Mutations in a minibinder designed against a Macrococcus Rho N-terminal domain-containing protein

The starting design was a helical minibinder of 80 residues, modelled with its third helix lying along the target and its first and second helices adding contacts at the edges. The target was a Rho termination factor N-terminal domain-containing protein from Macrococcus, possibly represented here by just one domain. All structures and outcomes below come from computation, and none from experiment.

Target sequence: MLGKVLGNFTDRLNEALSYVADDLYHTTDKERFDELASDKNATGEVLVKALTLAELKSLAEKHNIEVPSKIKRDDLEGLIEGELYGDVE

Starting design: SSEEEREEKFKRKVAKMIKYLQKAEKEVDDPKLLAAIQNLIKTLKESDPEQLDELKNVFNNLKYLIKELIEEKKKKEKQQ

The two are predicted to dock like this:
């Protein structure tokens, strides 16, 4: 899952890592993402939002990632995640 | 897929993440990113296989920020 950061927050595992507005946020933890994307988190503010298809296309262009025609939002998100983060192996 | 094979793959993945972060530590001059890099190295050295997915997520986010900072620095140097 890719999100656009809307407000400042600190990483749960790395207290020295903070995210600020307009940062790209990645996680495989749907519960954590949904918590940050709701106003029911500890801050009471919405801190991330899912990227729109248009935003994902802009992100792909920024990183020179080819976007197939007729690609669906979720497939483009997965393509970008694979290109940006890849396997550590 | 024995338990031993799983633990060896974990150790290799952690070692690769630490190696990347140690190299980045030499290239990054931003105090906040340096603190985040040093903190993640410590956490990775103390980690267990159960934490791998969460640690990979944190690593991926930090790696992206490091790359963005390095790219901005290169762009700024070319303009000046």
């Amino acid at each position: 899952m890719l999100g656009k950061v809307l407000g400042n927050f600190t990483d749960r595992l790395n207290e020295a890592l903070s995210y600020v507005a307009d940062d790209l946020y990645h996680t495989t933890d749907k519960e954590r993402f949904d918590e940050l994307a709701s106003d029911k988190n500890a801050t009471g503010e919405v801190l991330v939002k899912a990227l729109t298809l248009a935003e994902l296309k802009s992100l792909a262009e920024k990183h020179n990632i080819e976007v197939p025609s007729k690609i669906k939002r979720d497939d483009l998100e997965g393509l970008i995640e694979g290109e940006l983060y890849g396997d550590v192996e | 897929s024995s338990e031993e094979e799983r633990e060896e793959k974990f150790k290799r993945k952690v070692a690769k993440m630490i190696k990347y972060l140690q190299k980045a530590e030499k290239e990054v001059d931003d105090p906040k990113l340096l603190a985040a890099i040093q903190n993640l190295i410590k956490t990775l050295k103390e980690s267990d296989p159960e934490q791998l997915d969460e640690l990979k997520n944190v690593f991926n986010n930090l790696k992206y920020l490091i790359k963005e900072l390095i790219e901005e620095k290169k762009k700024k140097e070319k303009q000046q």

The site consisted largely of loops around a short target strand, D23 to T27. From the binder's third helix, N57, N60 and N61 met this strand and its neighbors, while V58 and L62 rested on the target's loop between D11 and L17. Further along, binder Y64 lay against target L24, H63 and L84, and binder E68 formed a salt bridge with target K62. A36 and N39 of the second helix met the loop around target N14, and the first helix reached the target's C-terminal V88 and E89. Each round mutated the binder and compared the result with the parent sequence, meaning the best design up to that point.

Round 1 introduced K13->Q, which ranked about level with the parent sequence. This lysine in the first helix had formed a salt bridge with target E89, whereas the neutral glutamine only grazed V88 and E89. A charge pair at the end of a chain is often mobile and exposed to water, which may be why this one was dispensable. The mutation was not kept.

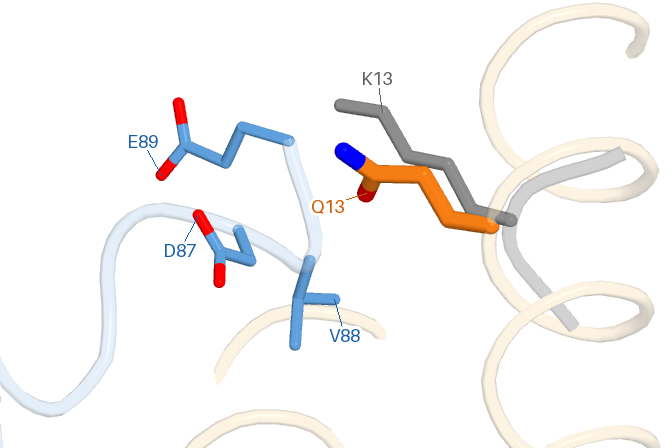
K13->Q is shown with target D87, V88 and E89; in all close-ups the old side chain is gray, the new one orange and the target's residues blue. In every panel, a dashed line is a polar contact in that particular model; the description keeps to bonds found in a majority of the models.

With L62->Y in round 2, the modelled interface deteriorated sharply. The leucine, in the third helix, had packed against target L17. Tyrosine kept that contact and added a hydrogen bond to target N14, but binder N61 lost its packing against target Y25. The larger, more rigid ring may have disturbed the seating of the helix by more than a hydrogen bond could repay.

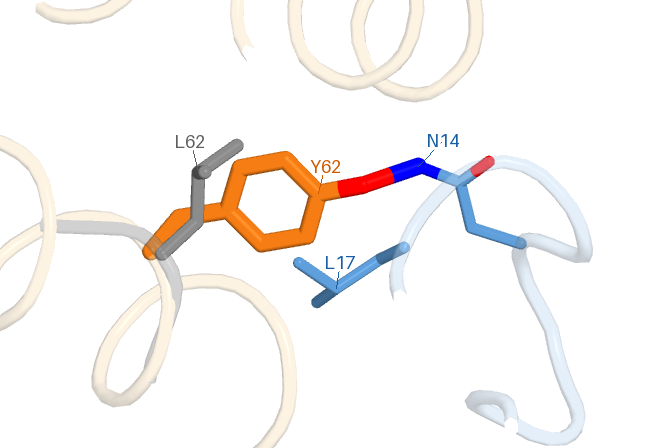
L62->Y is shown with target N14 and L17.

K16->Q, in round 3, left the ranking essentially unchanged. The lysine had donated a hydrogen bond to the backbone of target E89, and the glutamine made no lasting contact with the target. As in round 1, a polar link from the first helix to the target's tail appeared to matter little, and the parent sequence stayed the same.

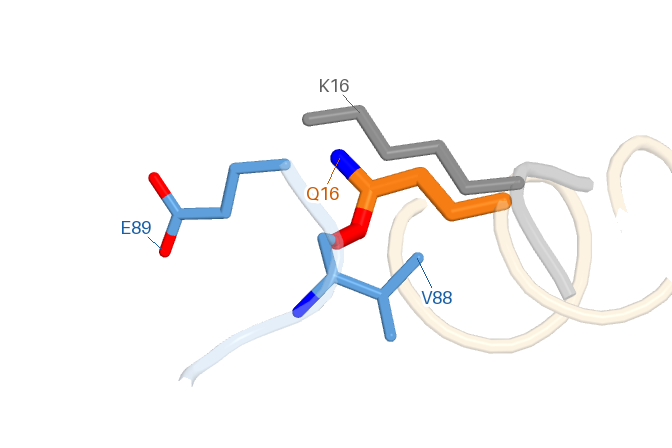
K16->Q is shown with target V88 and E89.

Round 4 combined L40->Q and L65->K, and the design ranked higher. Both leucines had been only in glancing contact with the target. In the second helix, Q40 now formed a hydrogen bond to target N14, although binder N39 stopped packing on that residue. In the third helix, K65 packed against target L17 and Y19, hydrogen-bonded to the backbone of S18 and formed a salt bridge with D23. Lysine plausibly suited this spot because its hydrocarbon stem can lie on nonpolar groups while its charged tip reaches an acid. Neither mutation was tested alone, so the gain belonged to the pair, and both entered the parent sequence.

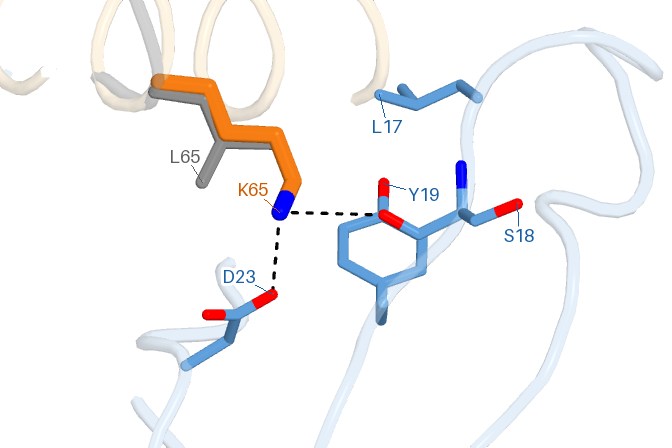
L65->K is shown with target L17, S18, Y19 and D23.

The pairing of N39->T and Y64->T in round 5 made no appreciable difference to the ranking. T39 packed on target N14, which the asparagine had only brushed. T64 gave up the tyrosine's packing on target L24, H63 and L84 and its hydrogen bond to H63, forming a hydrogen bond to Y85 instead. Elsewhere, binder K56 came to rest on target V88, and binder K63 paired with target D87. These new contacts may have offset the loss of the ring. Neither mutation was retained.

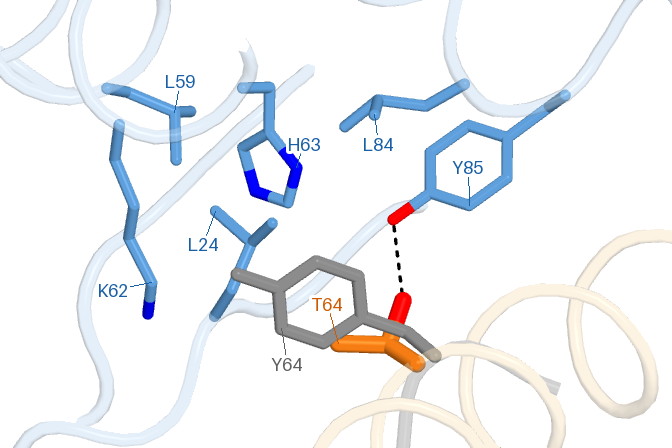
Y64->T is shown with target L24, L59, K62, H63, L84 and Y85.

In round 6, E54->M together with V58->I ranked far below the parent sequence. Methionine preserved the packing on target L13 and removed a negative charge that had sat near target D29, while isoleucine touched target D11 and L13 just as valine had. The contacts did not account for the decline, and it could not be assigned to either mutation.

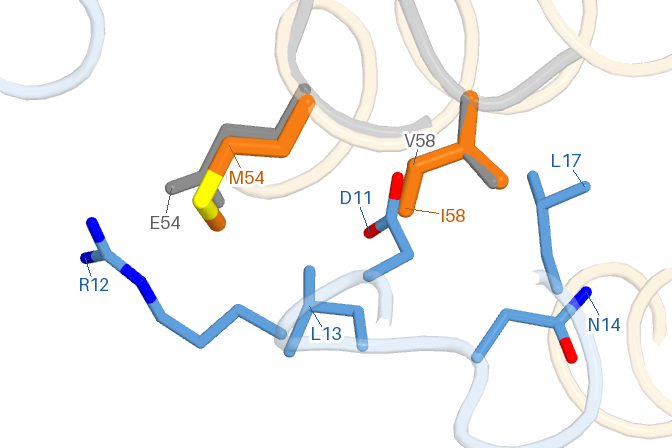
V58->I and E54->M are shown with target D11, R12, L13, N14 and L17.

Round 7 tested A36->Q with N57->P, and the modelled interface deteriorated severely. Q36 kept the alanine's contacts and added a hydrogen bond to the backbone of target A16. P57 packed against target H26, T27 and T28 but lost the asparagine's hydrogen bonds in that region. Proline also lacks the backbone amide hydrogen that a helix relies on, making it a plausible cause, although a cost from Q36 could not be excluded.

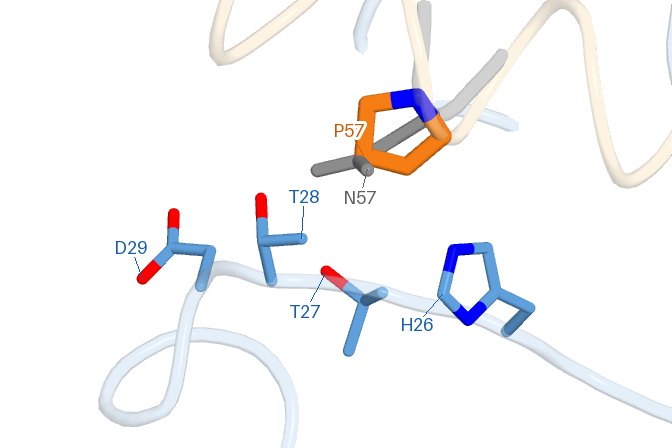
N57->P is shown with target H26, T27, T28 and D29.

N61->M, the mutation of round 8, ranked much lower. The asparagine, in the middle of the interface, had hydrogen-bonded to target Y19 and to the backbone of H26. Methionine packed on Y19, Y25 and H26 but made neither bond. Binder N60 also lost its hold on target H26, and binder K65 its bond to the S18 backbone. Nonpolar packing appeared to be a poor substitute for this polar network.

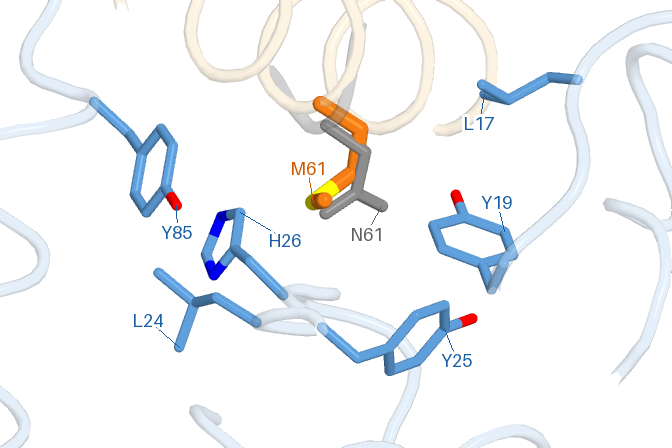
N61->M is shown with target L17, Y19, L24, Y25, H26 and Y85.

When N39->E and Y64->A were made in round 9, the design ranked lower. E39 packed on target N14 and hydrogen-bonded to the backbone of E15 and A16, though it also brought another negative charge to an acidic target. A64 lost the tyrosine's contacts and scarcely reached target Y85, and binder N60 lost its hydrogen bond to target H26. Unlike threonine in round 5, alanine offered no replacement bond, which may explain the difference, but the effects of the two mutations were not separated.

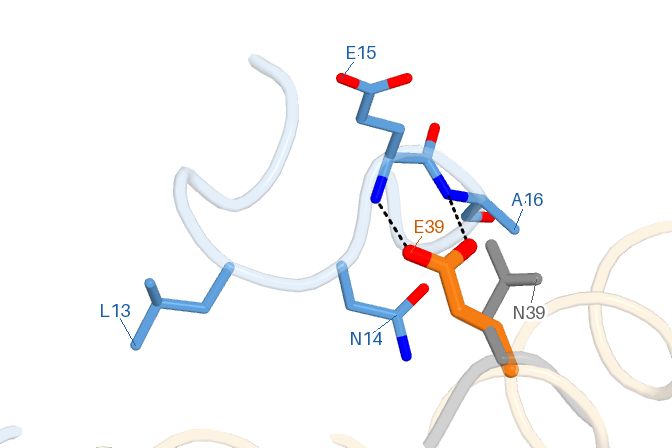
N39->E is shown with target L13, N14, E15 and A16.

Round 10 made N61->D, and the ranking fell steeply. Aspartate is nearly the same shape as asparagine, and in the model it kept the packing and the hydrogen bonds to target Y19 and the H26 backbone. As with methionine, however, binder N60 let go of target H26 and binder K65 lost its bond to S18. Enclosing a charge here may have been costly, and the two results together suggested a need for a small, neutral, polar side chain.

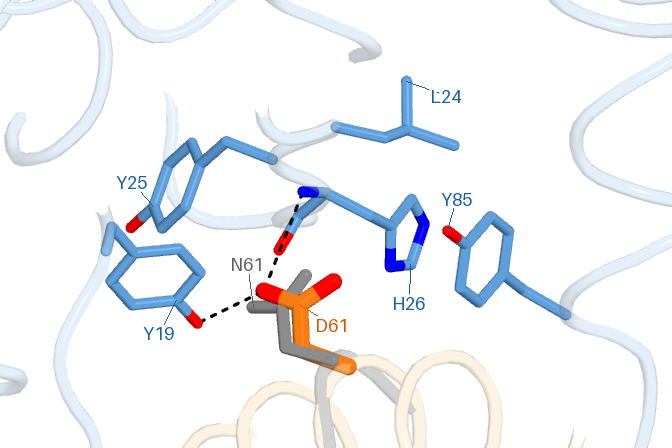
N61->D is shown with target Y19, L24, Y25, H26 and Y85.

K16->G and L62->Y, combined in round 11, also ranked far lower. Binder K16 was only skimming target V88 in the parent sequence, and glycine made no stable contact. Y62 again hydrogen-bonded to target N14 and packed on L17, now pressing on N14 as well, while binder K65 lost its packing on target Y19. Glycine can weaken a helix, but round 2 suggested that the tyrosine was enough to cause a large decline.

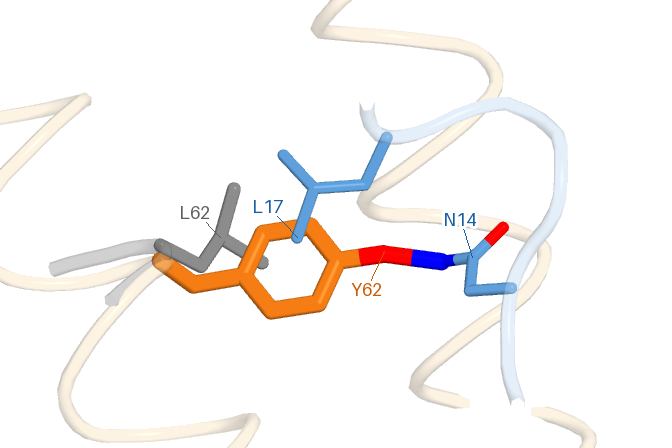
L62->Y is shown with target N14 and L17.

The modelled interface deteriorated greatly with V58->W in round 12. Tryptophan retained the valine's contacts with target D11 and L13 and extended to N14, and binder E54 no longer sat close to target D29. Although these changes looked favorable, the large ring may have been too bulky for the space against the loop.

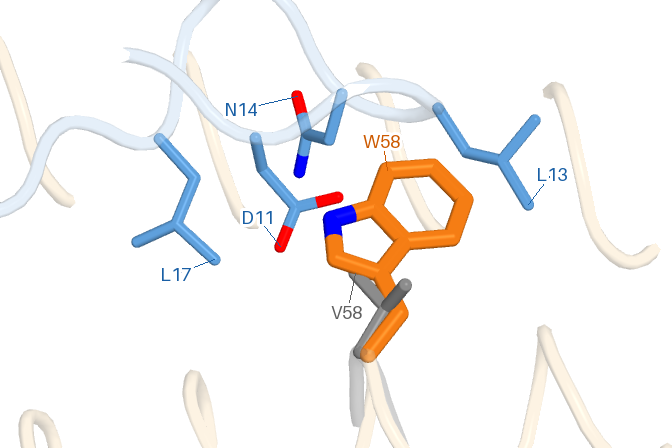
V58->W is shown with target D11, L13, N14 and L17.

In round 13, Y64->E ranked lower than the parent sequence. Glutamate made only marginal contact with target L24 and Y85, abandoning the tyrosine's packing and its hydrogen bond to target H63. Binder E68 lost its salt bridge with target K62 and lay near the like-charged D23, and binder N60 lost contact with target H26. This single mutation supported a role for the tyrosine, and suggested that removing it was costly when no other contact took its place.

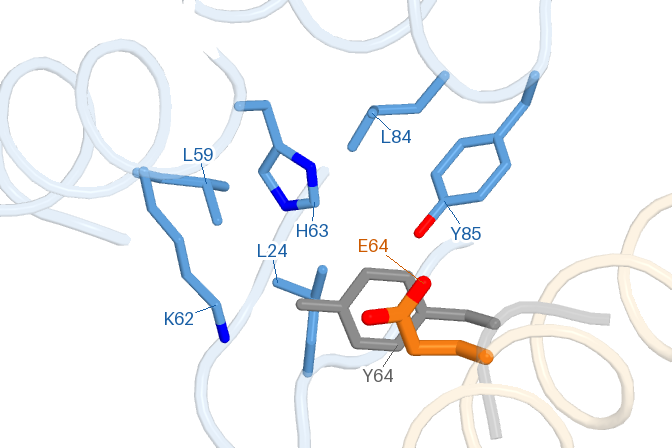
Y64->E is shown with target L24, L59, K62, H63, L84 and Y85.

Round 14 introduced K63->R, and the modelled interface improved. This third-helix lysine had made no persistent contact with the target, whereas arginine hydrogen-bonded to the backbone of target G86. The charge was unchanged, so the benefit probably came from arginine's longer reach and its broad guanidinium group, which readily donates hydrogen bonds to backbone oxygens. The mutation joined the parent sequence.

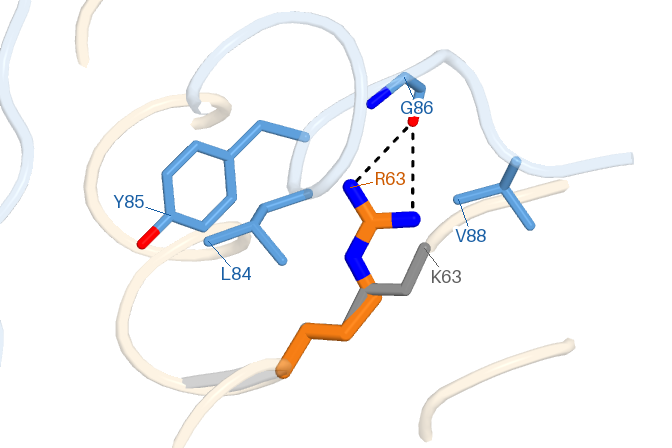
K63->R is shown with target L84, Y85, G86 and V88.

N57->D in round 15 ranked on a par with the parent sequence. Aspartate preserved the packing and hydrogen bonds with target T27 and T28 and added a bond to the T28 backbone. Position 57 thus tolerated the same substitution that position 61 had not, perhaps because threonine hydroxyls can donate hydrogen bonds to an amide or a carboxylate alike. It was not carried forward.

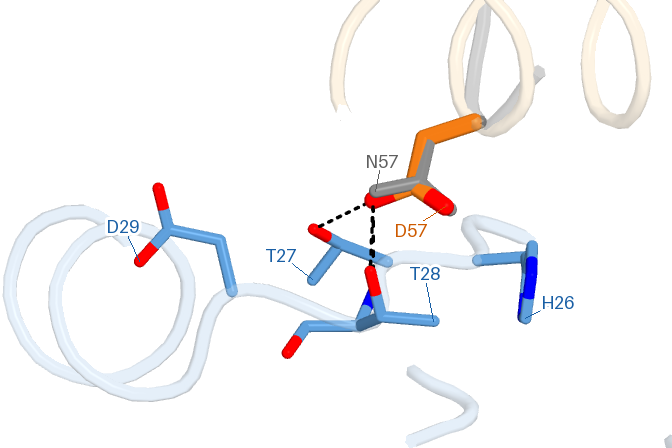
N57->D is shown with target H26, T27, T28 and D29.

Round 16 paired N57->D with V58->N, and this design ranked lower. D57 made the same contacts as in round 15. N58 hydrogen-bonded to target D11 and packed against it, but lost the valine's contact with L13. Binder L55 took up packing on L13, while binder N60 stopped packing on target H26. Since N57->D alone had been neutral, the decline pointed to V58->N, probably through the exchange of a close nonpolar fit for a polar contact.

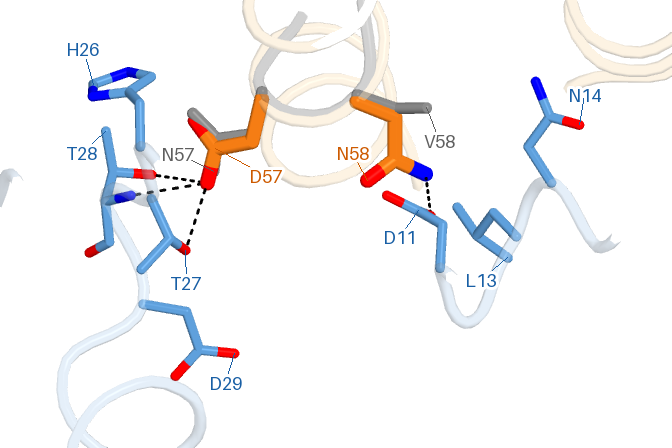
N57->D and V58->N are shown with target D11, L13, N14, H26, T27, T28 and D29.

The best design overall came from round 14 and carried L40->Q, K63->R and L65->K. It ranked far higher than the starting design, and its interface was predicted with confidence.

Final design: SSEEEREEKFKRKVAKMIKYLQKAEKEVDDPKLLAAIQNQIKTLKESDPEQLDELKNVFNNLRYKIKELIEEKKKKEKQQ

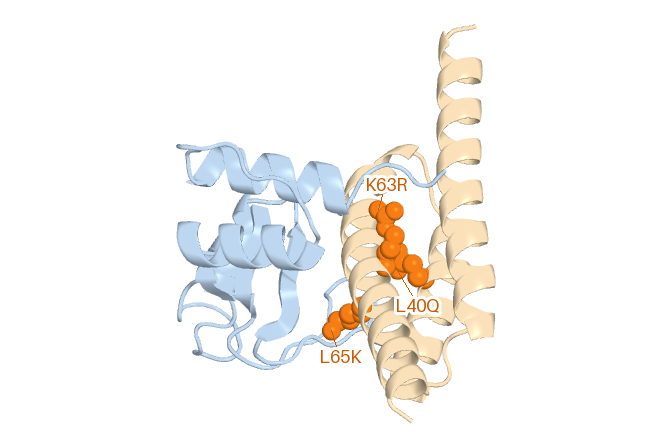
The whole final complex is shown with the target in pale blue, the binder in pale orange and the side chains that differ from the start as orange spheres.

Against this target, the predictions favored an interface carried by the binder's third helix, with a closely fitted center. That center called for a neutral asparagine at position 61 to bond with target Y19 and the H26 backbone, a compact valine at 58 against target D11 and L13, and a leucine at 62 against target L17. Position 57 accepted asparagine or aspartate, both short side chains able to hydrogen-bond with target T27 and T28. Tyrosine at 64 suited the patch formed by target L24, H63 and L84, although threonine was tolerated in combination with N39->T.

The predicted gains came from placing long polar side chains at positions that had made little contact: arginine at 63 reaching the target's G86 backbone and, as a pair, lysine at 65 beside target D23 with glutamine at 40 beside target N14. The first-helix lysines at 13 and 16 could each give way to glutamine with little effect. The predictions argued against large aromatic rings at 58 or 62, asparagine at 58, methionine at 61, an acid at 61 or 64 and, less certainly, proline at 57. At the center of the site, an added contact was no sign of stronger predicted binding, and keeping the existing fit appeared to matter more.